User: The target is a bacterial DUF6036 domain-containing protein.

Target sequence: MKDIINLARELNRTKARYVIVGGIAVIQQGFTRATEDIDLLVDSDKVNLQKVIDSVSKLPDHAASELTPHDFEEYEVIRVADEIVVDLMISASGIDYSQAESGIVALKIQGVSIPFANAELLLQMKQGVREKDVLDRRFLEALIKNIKK

Starting binder: DRRRDVTIPGYRRRSLVILIGGRAFPFVFDFPDRDRDRDRDRDRRLRLLYRLDEDGYRVRAYRDGDQAVVIVIYRGRVFSYILR

The predicted pose of the binder on its target:
């Protein structure tokens, strides 16, 4: 939670247009989900993309230092594997920021206004705990063990 | 060769880039339609498409039937994705 607040403070400072989706937004809506990733759906306007890039580039490992607005058109998901993991996207399940805007609930946490996707929006984006996710986790754990040997 | 994407021709494109340690690892996969046609294609064997072991990175990309699996390990941190 502290890492989300710090990232949101920086995003708000740049006036970026974003909404938290995925596992953290699911937990905020009272559904149980284990997650460590911060998922952001962001407005695809090029000026906005640069604000988002500037904000995530301040993370301590500087993992996003070569990220450009064009990368959002090339890749469905941009994973910034910094001290924290931030996944960036301009569309989630075919829903872009302008379509998501009416489903944003801003919550003030420790003095910071943080926009979260509401329950209806998360359902539309197919965000939730599913039986298939448990099987995926078990499969990945086995693969990773073999790589590590 | 970190700029060379792993590409598999198909009907549905999935793409991901992982930014870690000052490097970018892009992945682009094309898949058949997930609905009926995936049951006709019985390629359920895990097929290694990409391997990199250098500079502290261990990167693997696999084709697993109608999905792709990407794993990046760096400095003890593990990142994984299933792309469908």
């Amino acid at each position: 939670m502290k890492d989300i607040i710090n990232l949101a403070r920086e995003l708000n400072r740049t006036k970026a247009r974003y909404v938290i989706v995925g596992g953290i937004a699911v937990i905020q809506q009272g559904f149980t989900r284990a997650t460590e990733d911060i998922d952001l759906l962001v407005d695809s306007d090029k000026v906005n993309l640069q604000k988002v890039i500037d904000s995530v580039s301040k993370l301590p490992d500087h993992a996003a230092s070569e990220l450009t607005p064009h990368d959002f058109e090339e890749y469905e998901v941009i994973r910034v594997a910094d001290e924290i993991v931030v996944d960036l996207m301009i569309s989630a399940s075919g829903i872009d920021y302008s379509q998501a805007e009416s489903g944003i609930v801003a919550l003030k946490i420790q003095g910071v206004s943080i926009p979260f996707a509401n329950a209806e929006l998360l359902l539309q984006m197919k965000q939730g705990v599913r039986e298939k996710d448990v099987l995926d986790r078990r499969f990945l754990e086995a693969l990773i063990k073999n790589i590590k040997k | 060769d970190r700029r060379r994407d792993v590409t598999i021709p198909g009907y549905r494109r999935r793409s991901l880039v992982i930014l870690i340690g000052g490097r970018a690892f892009p992945f682009v996969f094309d898949f058949p339609d997930r609905d009926r046609d995936r049951d006709r294609d019985r390629d359920r064997r895990l097929r290694l498409l990409y391997r990199l072991d250098e500079d502290g990175y261990r990167v693997r990309a696999y084709r697993d039937g109608d999905q792709a699996v990407v794993i990046v390990i760096y400095r003890g941190r593990v990142f994984s994705y299933i792309l469908r």

All structures and binding effects discussed here are computed predictions rather than measurements.

The first step is D64W, at a binder aspartate that only grazes target Phe139. What happens?

Model: The mutation is predicted to be tolerated, with no gain, so the parent stays. Trp64 rests against target Phe139, but binder Val69 and Ile82 lose contacts, which may cancel any benefit.

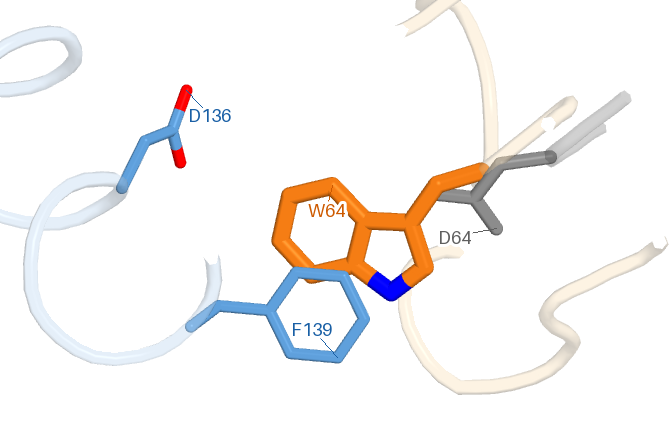
D64W near target Asp136 and Phe139, with the old side chain gray, the new one orange and target residues blue. Only one of the repeated predictions is pictured each time, with dashes for its possible hydrogen bonds; the discussion ignores those that don't recur across predictions.

User: What about P26A with R77K? Binder Pro26 touches target Tyr75, while Arg77 forms a salt bridge with target Asp61 and hydrogen-bonds to the Asp82 backbone.

Model: The pair is inferior by the score and is dropped. Ala26 still touches target Tyr75, but Lys77 finds no lasting partner. Lysine may lack arginine's reach and hydrogen-bonding range, though neither mutation is isolated.

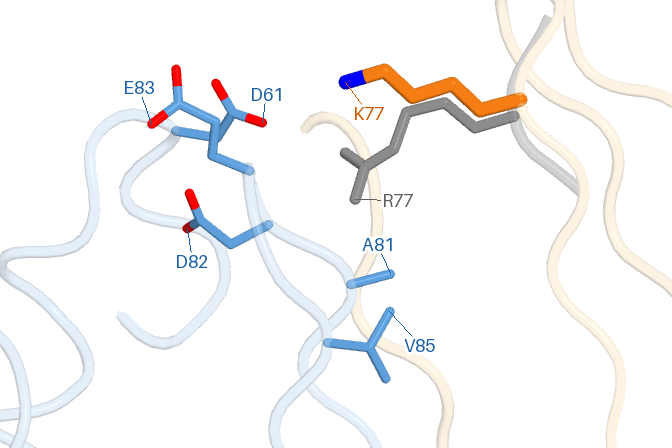
R77K near target Asp61, Asp82 and Glu83.

User: And L19E with R84Y? Binder Leu19 sits against target Leu67, Ile78 and Val80; Arg84 pairs with target Asp136, close to Lys132.

Model: Predicted binding is far weaker, and no reliable bound arrangement emerges. Burying glutamate among hydrophobic residues is a plausible cause, but replacing Arg84 could contribute.

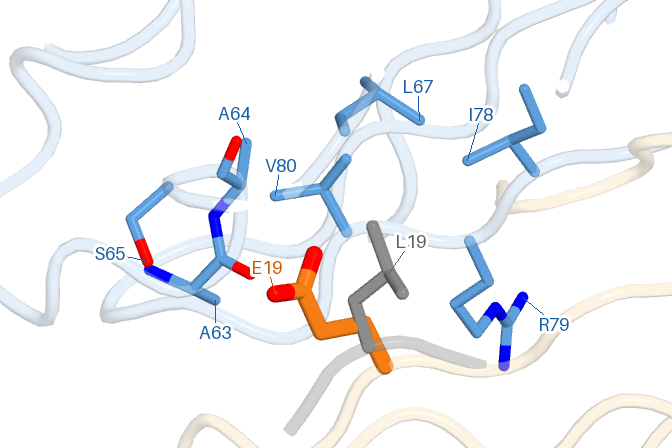
L19E, laid onto the parent's pose, near target Leu67, Ile78 and Val80.

User: How do S15E and L19V fare? Besides changing that same leucine, this replaces a serine that hydrogen-bonds to the target backbone at Glu74 and Glu76.

Model: They are predicted to be severely damaging, leaving the binder's placement uncertain. Glu15 may repel the target's glutamates, and Val19 may underfill the hydrophobic patch.

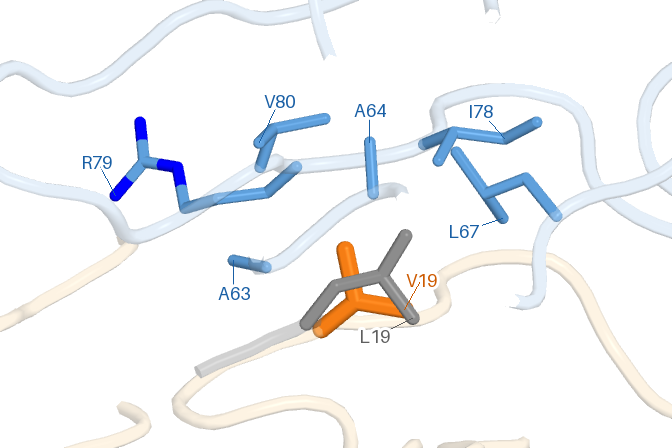
L19V near target Leu67, Ile78 and Val80.

User: Binder Val69 touches target Phe139. What does V69W do?

Model: It is level with the parent by the score and is not kept. Trp69 spans target Asp136, Phe139 and Leu140, but binder Ile82 loses Leu140, suggesting an even trade.

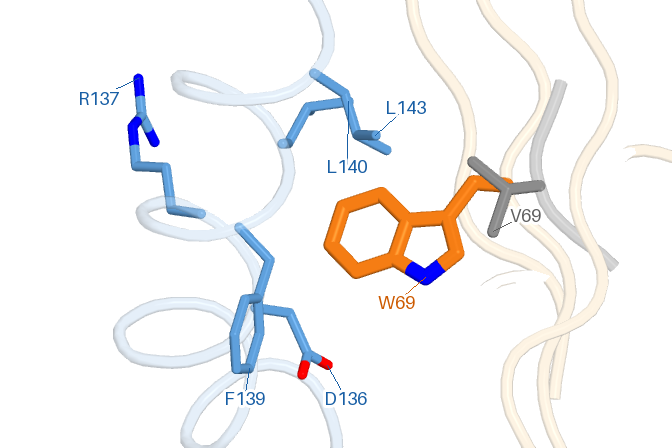
V69W near target Asp136, Phe139 and Leu140.

User: And I82T, where the binder's isoleucine lies against target Asp136 and Leu140?

Model: This is predicted to stabilize the complex and becomes the parent. Thr82 only brushes target Glu131, Lys132 and Leu135. Binder Leu46 gains target Phe139, binder Val69 shifts to target Leu135, and binder Arg84 loses its salt bridge. A small polar residue may suit these charged surroundings, though the contacts give no clear explanation.

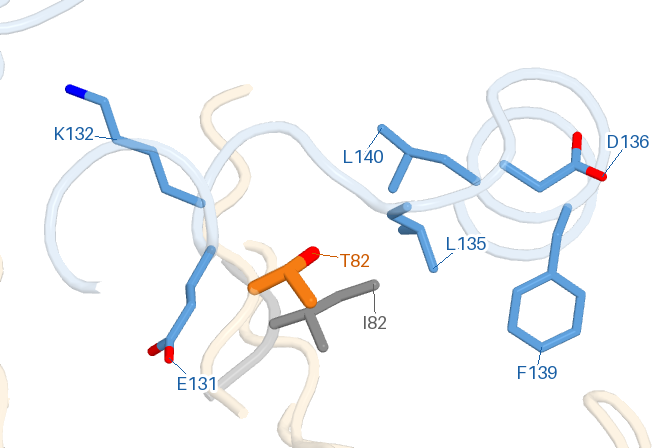
I82T near target Lys132, Leu135 and Asp136.

User: Next is V17L. Binder Val17 touches target Tyr75 and Ile78, and its backbone pairs with target Val77 and Arg79.

Model: Predicted binding is about unchanged, so valine stays. Leu17 keeps those contacts and reaches target Asp71, but losses elsewhere, at target Arg79 and Leu140, may offset that.

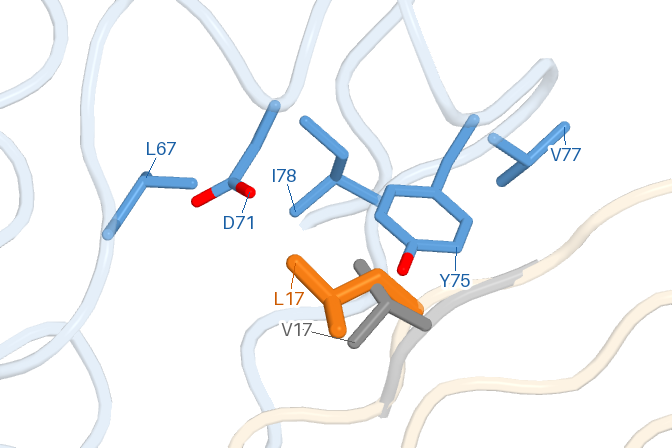
V17L near target Asp71, Tyr75 and Ile78.

User: What about R77S? Binder Arg77 now engages target Asp61 and the backbone of Asp82 and Glu83.

Model: It is predicted to destabilize the complex greatly. Ser77 holds none of these contacts, probably because it is short and uncharged. This single mutation points to the value of arginine beside that acidic patch.

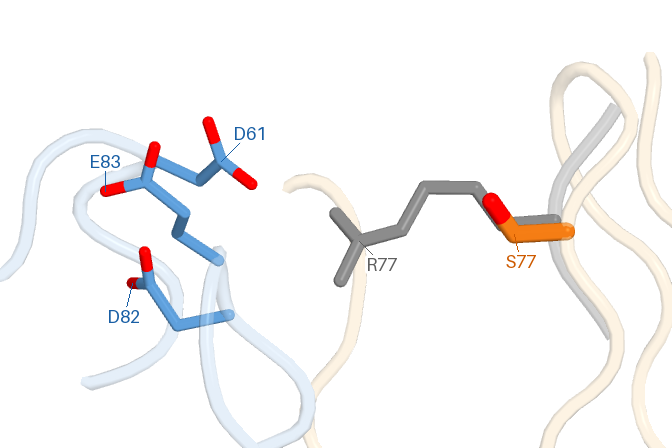
R77S near target Asp61, Asp82 and Glu83.

User: And L19W, at the binder leucine facing target Leu67, Ile78 and Val80?

Model: It is predicted to be tolerated, without displacing the parent. Trp19 keeps the backbone bonds to target Arg79 and Ala81, while its ring lies against Ala64, Glu66 and Leu67. A large hydrophobic group apparently finds room by using neighboring surface.

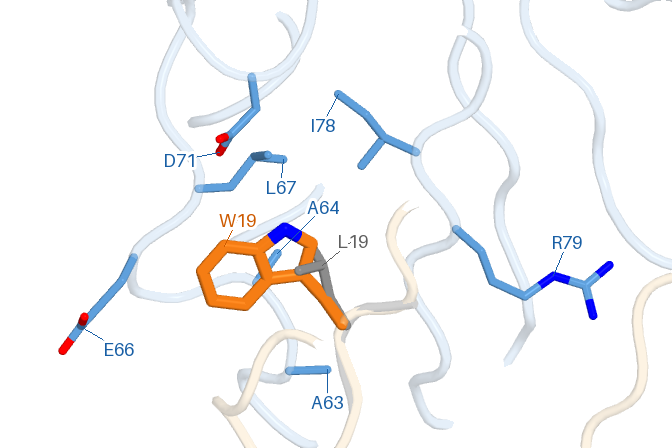
L19W near target Ala64, Glu66 and Leu67.

User: What of L16Q with Y81K? Both original binder residues touch target Val77, and the tyrosine also meets target Arg79 and Lys132.

Model: The variant is far inferior by the score, with no dependable model of the complex. Both mutations may strip hydrophobic cover from target Val77, and Lys81 may be repelled by the nearby positive charges.

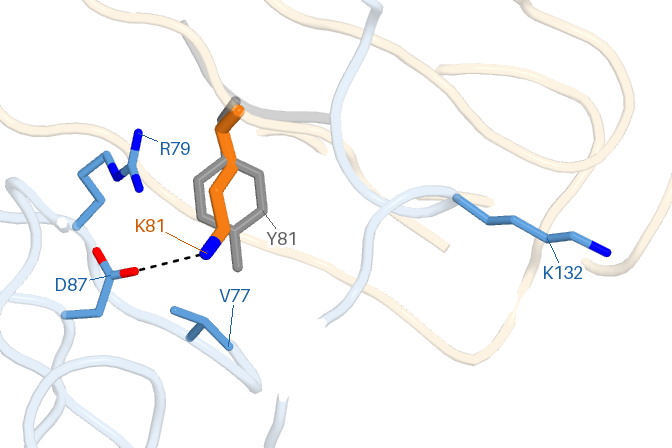
Y81K near target Val77, Arg79 and Lys132.

User: Binder Arg14 leans on target Glu76 and forms a salt bridge with it. How does R14K compare?

Model: Predicted binding is weaker. Lys14 keeps the salt bridge but loses the packing, so arginine's broad, flat end seems to offer more than charge.

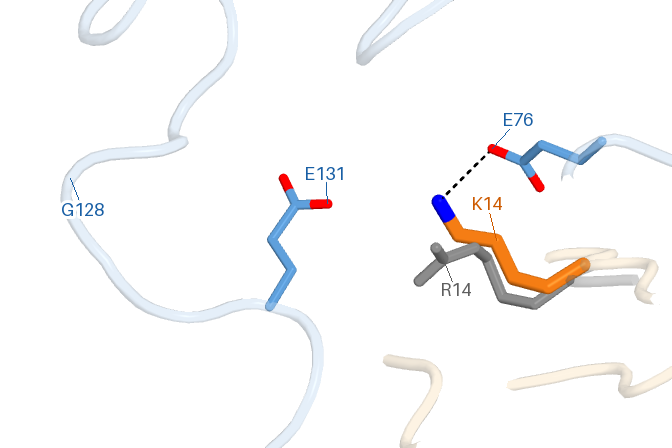
R14K near target Glu76 and Glu131.

User: Next come I18F and F31L. Binder Ile18 touches target Arg79, while binder Phe31 has no persistent contact with the target.

Model: Together they are predicted to be advantageous, and both enter the parent. Phe18 covers target Arg79 and Ala81, Leu31 stays off the interface, and binder Arg84 gains a salt bridge to target Asp133. The ring's wider coverage is a plausible reason, but the two effects cannot be separated.

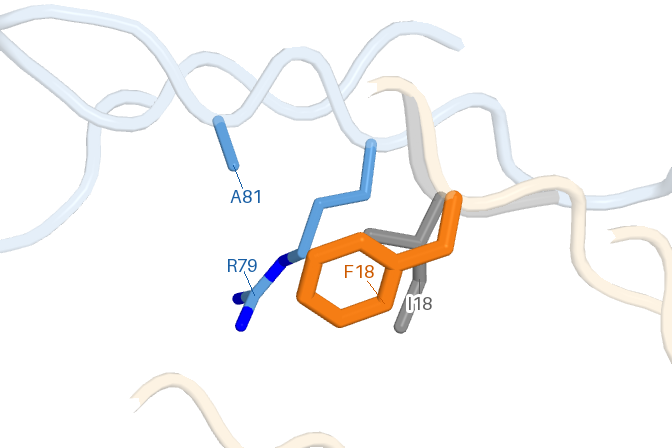
I18F near target Arg79 and Ala81.

User: And I20S, where the binder's isoleucine rests on target Ala81?

Model: Predicted binding falls sharply, and the binder has no well-defined placement. Serine is probably too small and polar to preserve the hydrophobic packing at this end of the strand.

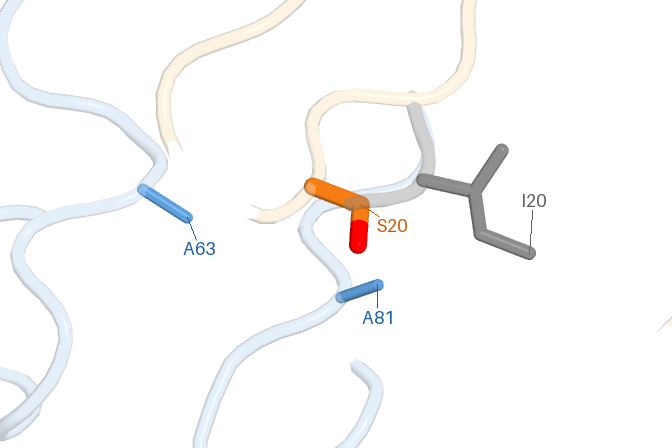
I20S near target Ala63 and Ala81.

User: What about S15H with V17I? Both original binder residues touch target Tyr75; the serine also hydrogen-bonds to target Glu76, and the valine meets target Ile78.

Model: The pair is predicted to be highly damaging. His15 and Ile17 retain most contacts, but the serine's side-chain hydrogen bond disappears and binder Leu19 loses target Ile78. Crowding is possible, though these changes hardly explain so large a drop.

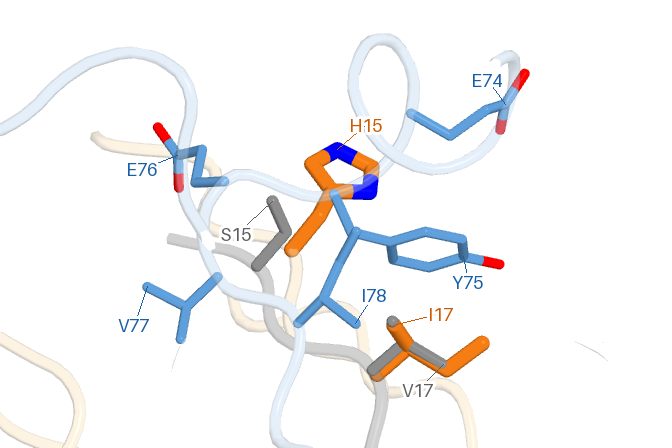
S15H and V17I near target Tyr75, Glu76 and Ile78.

User: And F18Y with Y62W? Binder Phe18 covers target Arg79 and Ala81, and Tyr62 touches target Leu143.

Model: This variant is inferior by the score. Trp62 retains target Leu143, while Tyr18 keeps target Arg79 but loses Ala81. That loss may matter, although either mutation could be responsible.

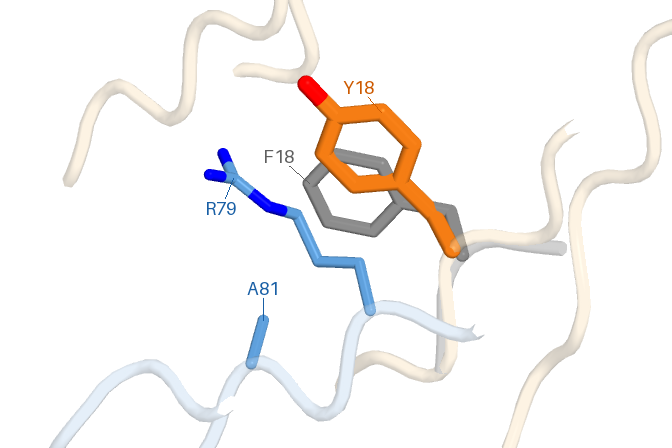
F18Y near target Arg79 and Ala81.

User: How about L16F with Y81L? Binder Leu16 and Tyr81 share target Val77, and the tyrosine also lies along target Arg79.

Model: They are predicted to destabilize the complex severely. Phe16 still touches target Val77, but Leu81 meets only target Lys132, and binder Arg84 loses its salt bridge. Losing the tyrosine's packing may be costly, though extra bulk at position 16 could also hurt.

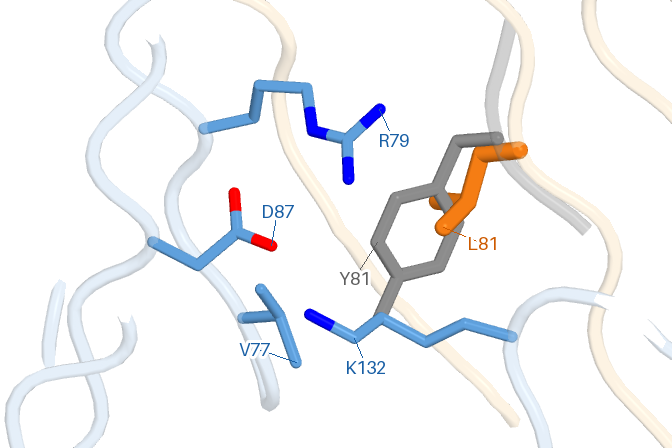
Y81L near target Val77, Arg79 and Lys132.

User: What does V17L do in the current parent, where Val17 still touches target Tyr75 and Ile78?

Model: It is superior by the score and is kept. Leu17 again adds target Asp71, this time without the packing losses elsewhere. Its value seems to depend on the background, which now includes Phe18 and Leu31.

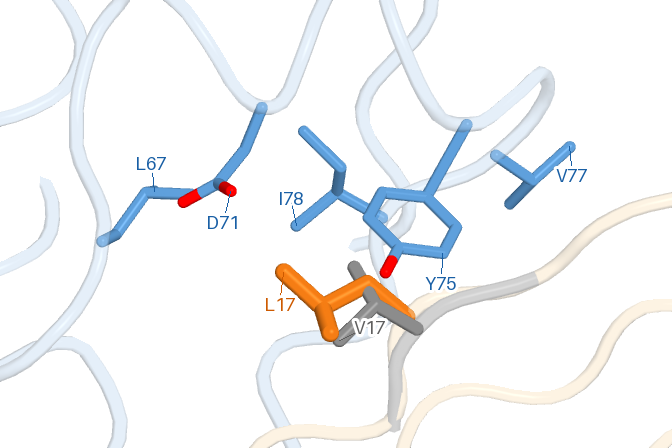
V17L near target Asp71, Tyr75 and Ile78.

User: Which design is best overall?

Model: The one carrying V17L, I18F, F31L and I82T is far superior to the start by the score, with a confidently predicted interface.

Its sequence: DRRRDVTIPGYRRRSLLFLIGGRAFPFVFDLPDRDRDRDRDRDRRLRLLYRLDEDGYRVRAYRDGDQAVVIVIYRGRVFSYTLR

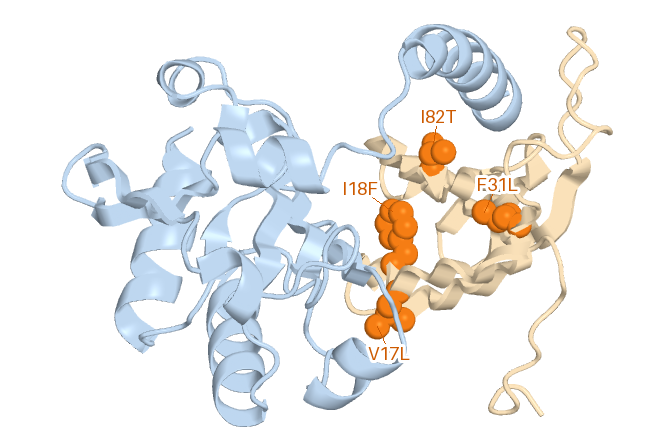
The final complex, with the target pale blue, the binder pale orange and side chains that differ from the start as orange spheres.

User: What does this target want from a binder?

Model: The predictions favor a binder strand that pairs its backbone with target Val77 to Ala81 and carries hydrophobic side chains: Leu16, Leu17, Phe18, Leu19 and Ile20. Tryptophan is tolerated at 19. They also favor binder Arg14 facing target Glu76, and binder Arg77 facing target Asp61 and the Asp82 loop. Small, polar threonine is preferred to isoleucine at 82, while support for Ser15, Leu16, Phe18 and Tyr81 comes only from paired mutations.

Binder Tyr62, Ile71, Ile73 and Val78 cover the target helix from Leu140 to Lys148, and adding tryptophan nearby at 64 or 69 brings no predicted gain. The predictions argue against shortening either arginine or placing polar or charged residues in the strand's hydrophobic stretch.